User: The target is a DUF4279 domain-containing protein from Betaproteobacteria.

Target sequence: MSCILRVSGESLNVDSLLSEFQLEADRSWKKGEPRTLKGKLYTDSGANFVASGADLDEFNRQVNEATKYLEINAPVISEIVKFPGIQDAVLDFGVSLKEGYVTQFAYLPPKLIQLAASAGIGIEISHYACGNDDGEDS

Starting nanobody, numbered sequentially along the chain: QWQLVESGGGLVQAGGSLRLSCTASGFKVSIALSGWYRQTAGNEREWVAFIDSAGSTEYADSVKGRFTISRDNAKNTVYLQMNSLKPEDTAVYYCATERKFHGWFISWGQGTPVTVSS

Folding the sequences together gives this model.
Amino acid sequence: MSCILRVSGESLNVDSLLSEFQLEADRSWKKGEPRTLKGKLYTDSGANFVASGADLDEFNRQVNEATKYLEINAPVISEIVKFPGIQDAVLDFGVSLKEGYVTQFAYLPPKLIQLAASAGIGIEISHYACGNDDGEDS
Amino acid sequence: QWQLVESGGGLVQAGGSLRLSCTASGFKVSIALSGWYRQTAGNEREWVAFIDSAGSTEYADSVKGRFTISRDNAKNTVYLQMNSLKPEDTAVYYCATERKFHGWFISWGQGTPVTVSS
Repeated sequence: MSCILRVSGESLNVDSLLSEFQLEADRSWKKGEPRTLKGKLYTDSGANFVASGADLDEFNRQVNEATKYLEINAPVISEIVKFPGIQDAVLDFGVSLKEGYVTQFAYLPPKLIQLAASAGIGIEISHYACGNDDGEDS
Repeated sequence: QWQLVESGGGLVQAGGSLRLSCTASGFKVSIALSGWYRQTAGNEREWVAFIDSAGSTEYADSVKGRFTISRDNAKNTVYLQMNSLKPEDTAVYYCATERKFHGWFISWGQGTPVTVSS
């Protein structure tokens, strides 16, 4: 799961959100639940939806799948973003940094940018320095 | 997809030793904060020990000097060496990890029971 649509808010009722919409969440959290082992708590509630199951080293495939995901689910995503309590909505691409490469680039095509903007969602690229595709492997 | 599997629990006499193992799949323990917790019936989980990505360790006062947490990065496994066991150490032992991947979350194992007989 390399590309995630993440929605969140401090006053979001995430159970109500998930019961209202048919879009299946991969993961959710609630304000006040443990976020870290040393006792930090979530300060908001939210949910992750899988936009692409491509690997961390398959960025172009992530882009193509996430673009299709936004196209297919545009009406539902638009309603989710407007749901009471949503403060942030982000399409988060996970990218592994490959050893021995001088550069890596991440091209975001205009169609993806336009779909994200029209849906009211931001774009985030998360870099994983250890070449860690283990987040995708069982 | 991300799993922690504990093993090594069982029945042991007071003063004895056990070594618990926690093997991770789907992520690397070398880049995570990992810990051991324990729980008796009707009580909340009690923290036992932590090991961070740098290898620094911390222990609850009740186990300090008797328990040692360690990690084998090649085996993707966290250990809890439990020496000088007491009946009060009887509990279900849980492995836990935290990491950042599309947000922060904690993963828990299913637990391994330890019984220390008098």

Nothing here comes from an assay; all structures and effects on binding are model predictions.

Does L33W with K100F make the binder–target association less stable?

Reply: Yes, predicted association becomes far less stable. In the binder, CDR1's L33 rests against target L37 and K38, while CDR3's K100 grazes target Y128. The new design has no reliable pose. Tryptophan may be too bulky at 33, but neither replacement can be singled out.

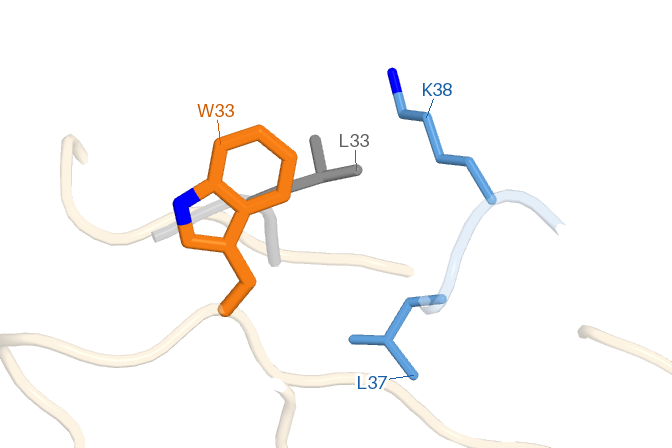
L33W beside target L37 and K38, with the old side chain gray, the new one orange and target residues blue. The close-ups each come from a single predicted structure, whose polar contacts are dashed; only those that persist from model to model count as bonds in the text.

User: Is E58D with I106Y harmful or helpful?

Reply: Very harmful, the model suggests. Binder E58 in CDR2 forms a salt bridge with target K38, and I106 in CDR3 nestles against the target's P34–L37 loop. Aspartate has less reach and tyrosine needs more room, though without a trustworthy new pose these explanations are guesses.

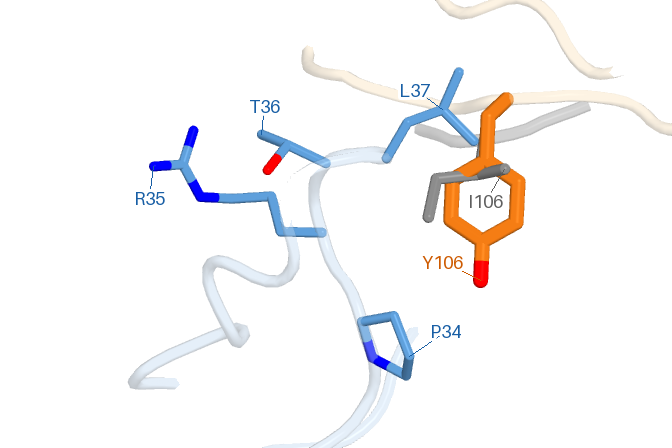
I106Y with target P34, R35, T36 and L37.

User: For F105L with I106E, which way does binding move?

Reply: Downward: predicted binding deteriorates sharply. Binder F105 in CDR3 lies against target R27, and I106 against the loop. The model cannot place this design confidently; losing an aromatic face and putting a charge at a packing position could both contribute.

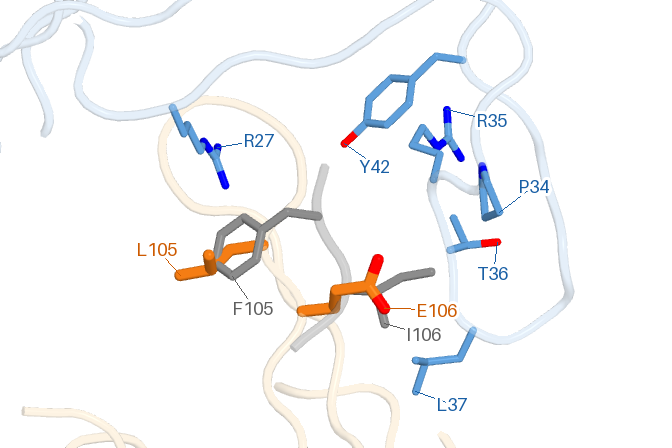
I106E and F105L with target R27, P34–L37 and Y42.

User: What's the likely effect of W104Y with I106Y?

Reply: Likely a loss in binding, by prediction. In CDR3, Y104 keeps tryptophan's contact with target R35 and adds T36, but loses the backbone hydrogen bond to Y42. Binder Y106 bonds to target P34's backbone and still touches R35 and L37, but leaves T36. Binder H102 also loses its backbone bond to target N48, suggesting that the disturbance spreads along CDR3.

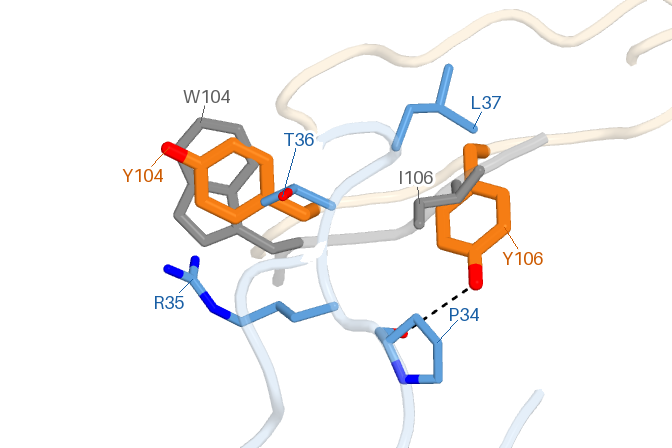
I106Y and W104Y with target P34–L37.

User: Do S30R, F50W and F105Y together make association less stable?

Reply: No, modelled association becomes more stable, and this design becomes the incumbent. Binder position 30 in CDR1 has no lasting target contact before or after. In CDR2, W50 meets target L37 and K38 as phenylalanine does, and binder Y105 stays against target R27. Both remain aromatic, but the unchanged contacts do not explain the gain.

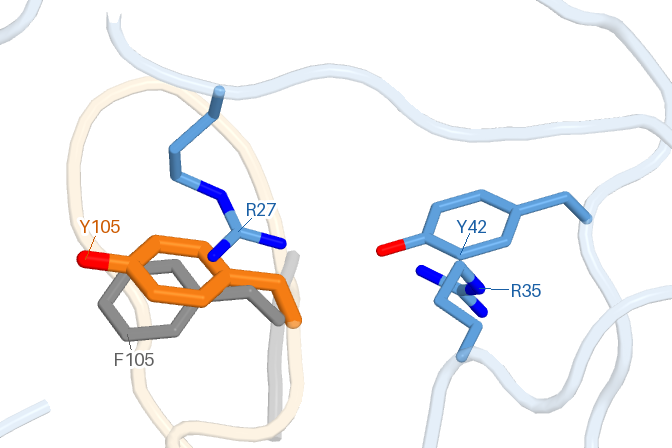
F105Y with target R27, R35 and Y42.

User: Is adding E98K and H102L harmful or helpful?

Reply: Severely harmful, according to the prediction. In the incumbent's CDR3, E98 contacts target T36 and L37 and hydrogen-bonds to L37's backbone. Binder H102 fits against target I4 and D92, bonds to D92 and the backbone of M1 and S2, and uses its own backbone to engage N48 and Y128. No dependable pose emerges, plausibly because neither new side chain can accept hydrogen bonds.

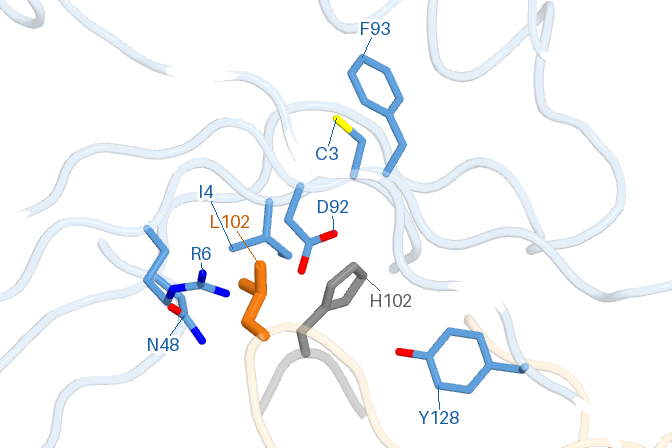
H102L among target residues including I4, N48, D92 and Y128.

User: For V29A with K100Y, what is the direction of any change in binding?

Reply: Upward: computed binding improves, and both replacements join the incumbent. Binder Y100 settles against target Y128, which lysine only brushes, while position 29 in CDR1 makes no persistent contact either way. The pose shifts, and binder W104 gains a backbone hydrogen bond to target R27. Contact between aromatic rings is a plausible benefit, although V29A may contribute too.

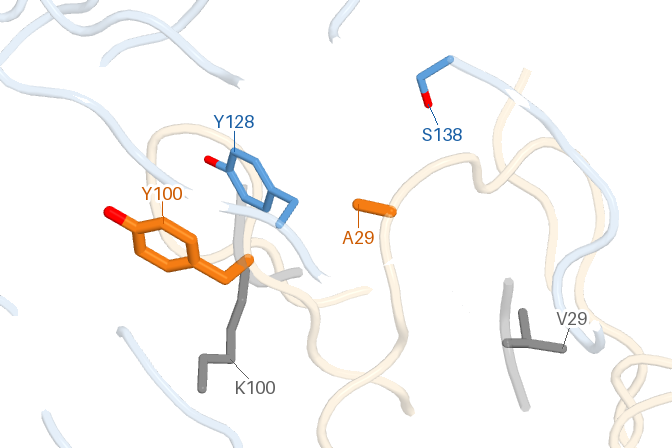
K100Y and V29A with target Y128 and S138.

User: What's the likely effect of E98R, F101W and W104Q?

Reply: A large loss in binding is expected. Binder R98 leaves target T36 and L37 to bond with the backbone of D134 and G135. Binder Q104 loses the backbone bonds to target R27 and Y42 and only skims R35. In CDR3, W101 retains target M1, L56 and Y128 and adds S2.

The shifted pose brings new CDR1 contacts, but separates binder A96 from target L37 and breaks binder H102's bond to target N48. The new contacts apparently cannot make up for the old.

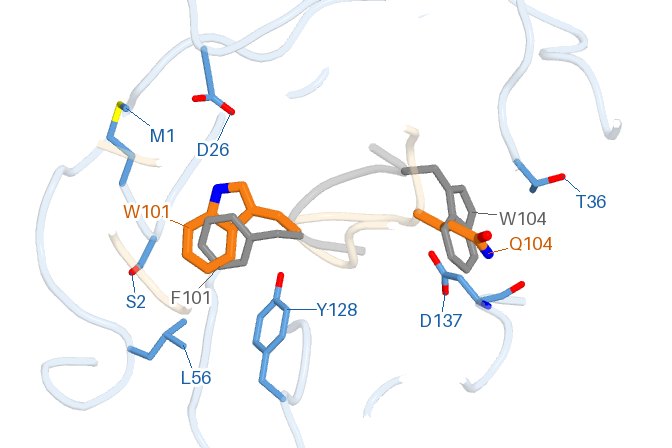
F101W and W104Q with target residues including M1, T36, L56 and Y128.

User: Does E98A with F101D make association less stable?

Reply: Yes, much less stable in the model. Binder A98 still touches target L37 but loses the hydrogen bond and the T36 contact. Binder D101 loses target L56 and scarcely reaches M1 and Y128, a largely nonpolar patch that probably suits a ring better than a carboxylate. As the pose moves, binder W104 loses its bond to target Y42, and binder I106 slips off target P34 and R35.

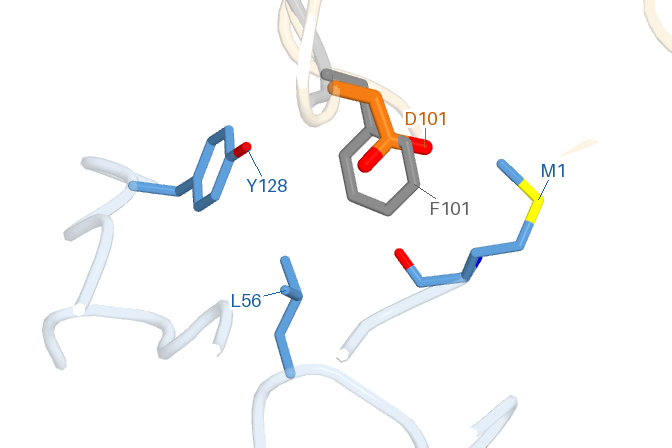
F101D with target M1, L56 and Y128.

User: Is E58R with I106V harmful or helpful?

Reply: Harmful, apparently: predicted binding falls. Binder R58 puts a positive charge near target K38, turning a salt bridge into probable repulsion. The smaller V106 keeps target T36 and L37 but no longer reaches P34 or R35. Either change could account for the loss.

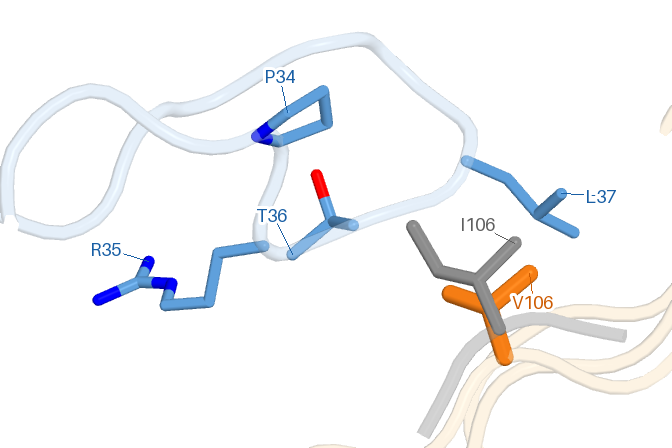
I106V with target P34–L37.

User: For T97Y with I106D, which way does binding go?

Reply: Downward: modelled binding deteriorates greatly. Position 97 in CDR3 only brushes target L37 with either side chain. Binder D106 keeps target L37 but gives up P34, R35 and T36, suggesting that a short, charged side chain covers this loop poorly.

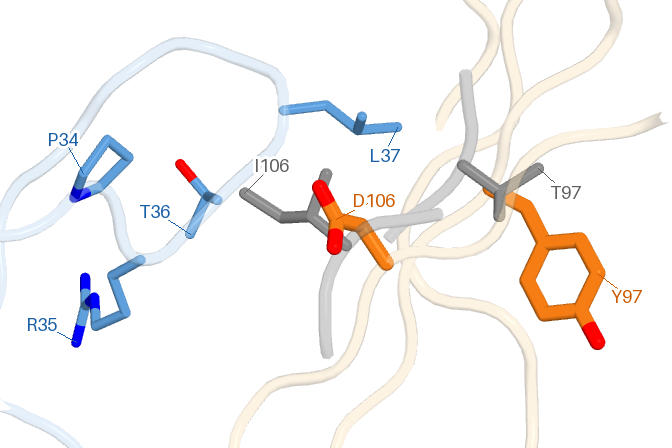
I106D and T97Y with target P34–L37.

User: What's the likely effect of R30I with E98L?

Reply: Likely a loss in predicted binding. In the current incumbent, R30 does reach the target, bonding to A129's backbone and leaning on C130; isoleucine holds neither contact. Binder L98 preserves the packing against target T36 and L37 but lacks the hydrogen bond. Both replacements remove polar links to the target's backbone, which may explain the decline.

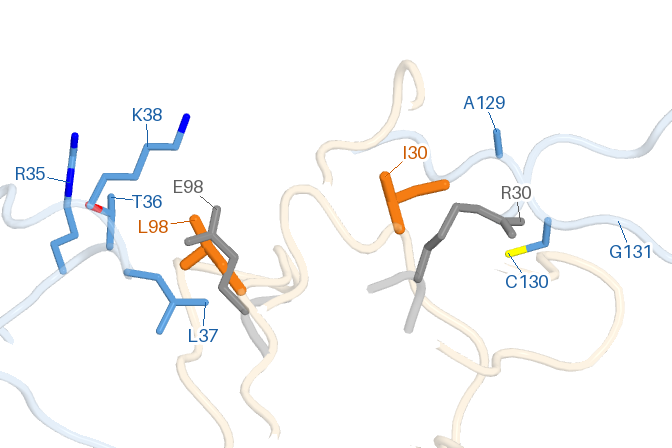
R30I and E98L with target R35–K38 and A129–G131.

User: Does T97L with I106F make association less stable?

Reply: Yes, computed association becomes less stable. Binder L97 remains in marginal contact with target L37, and binder F106 touches the same P34–L37 stretch of the target as isoleucine. The contacts leave this loss unexplained, though a flat ring may fit less snugly than a branched chain.

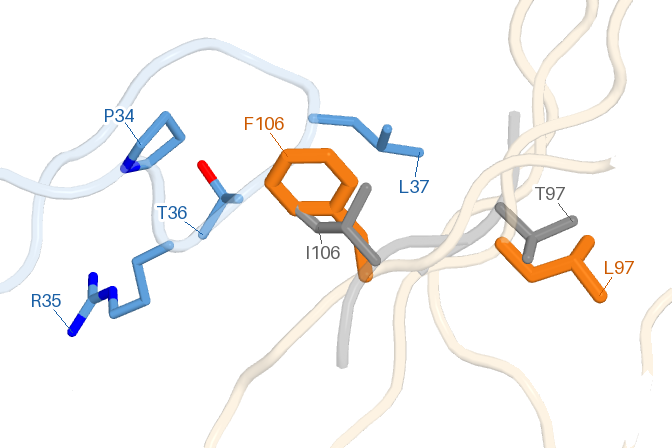
I106F and T97L with target P34–L37.

User: Is W104V with I106Y harmful or helpful?

Reply: Very harmful, by prediction. Binder V104 keeps the backbone bond to target R27 and contacts R35 and T36, but loses the bond to Y42. Binder Y106 loses target P34 while retaining R35–L37. Since tyrosine, glutamine and valine at 104 all lack that Y42 bond, tryptophan may help position the binder's backbone, although each comes with other replacements.

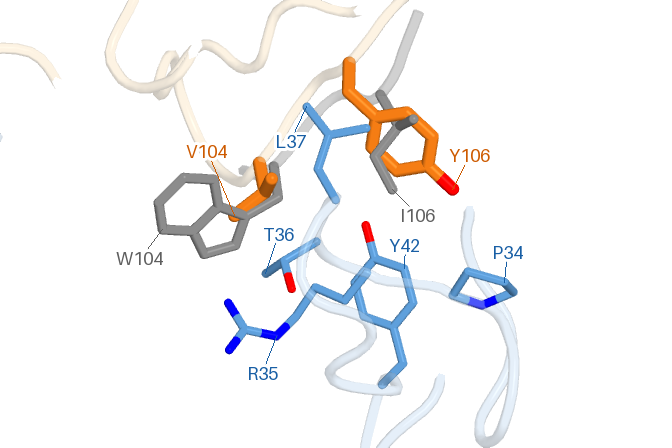
I106Y and W104V with target P34–L37 and Y42.

User: For I31F with R99Y, what is the direction of any change?

Reply: Upward: predicted binding improves, making this the incumbent. Y99 in CDR3 hydrogen-bonds to target R27, whereas arginine, which shares R27's charge, finds no stable partner. Position 31 in CDR1 has no lasting contact before or after. Binder Y105 gains packing against target W29 and a hydrogen bond to N48, while binder W104 loses its bond to target R27. The contacts point toward R99Y, but F31 may matter indirectly.

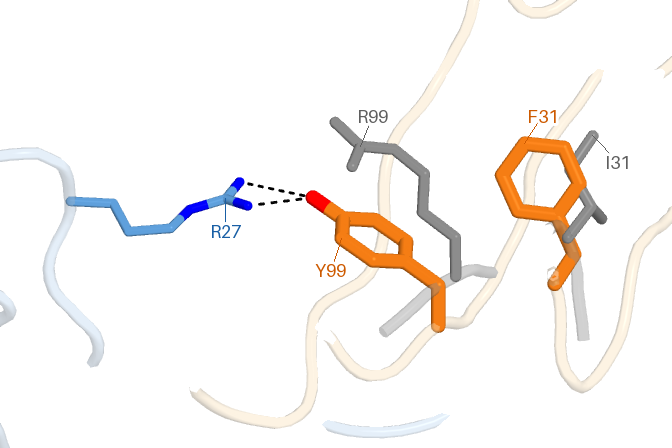
R99Y and I31F with target R27.

User: Which design is best overall, and what does this target want from a binder?

Reply: The incumbent, carrying V29A, S30R, I31F, F50W, R99Y, K100Y and F105Y, is predicted to bind far better than the start, with a confidently modelled interface.

Final sequence: QWQLVESGGGLVQAGGSLRLSCTASGFKARFALSGWYRQTAGNEREWVAWIDSAGSTEYADSVKGRFTISRDNAKNTVYLQMNSLKPEDTAVYYCATEYYFHGWYISWGQGTPVTVSS

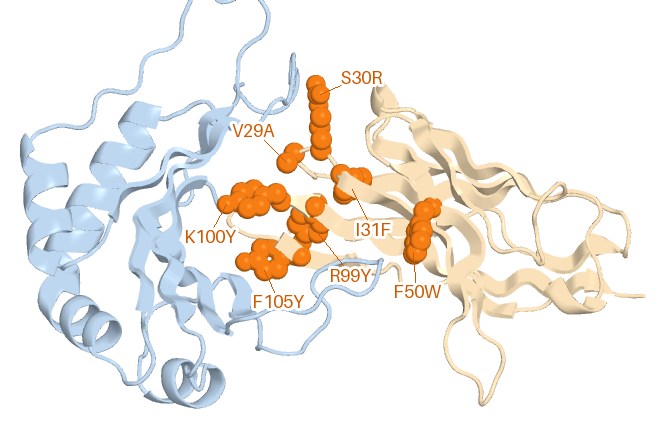
The final complex, with the target pale blue, the binder pale orange and side chains that differ from the start as orange spheres.

The predictions favor an interface carried mainly by CDR3, though no replacement appears alone, so individual preferences are inferred. Along the target's P34–K38 loop, they favor branched, nonpolar I106, bulky W104, hydrogen-bonding E98 and salt-bridging E58 on the binder, supported by L33 and W50. Binder H102 supplies a polar network around target D92, while binder K28 pairs with target D55.

Elsewhere they favor aromatics: binder Y100 and F101 against target Y128, and binder Y99 and Y105 offering hydrogen bonds to target R27 and N48, respectively. They argue against acidic residues at binder positions 101 and 106, positive charges at 58 and 98, resizing I106, and giving up the hydrogen bonds of E98, H102 or W104.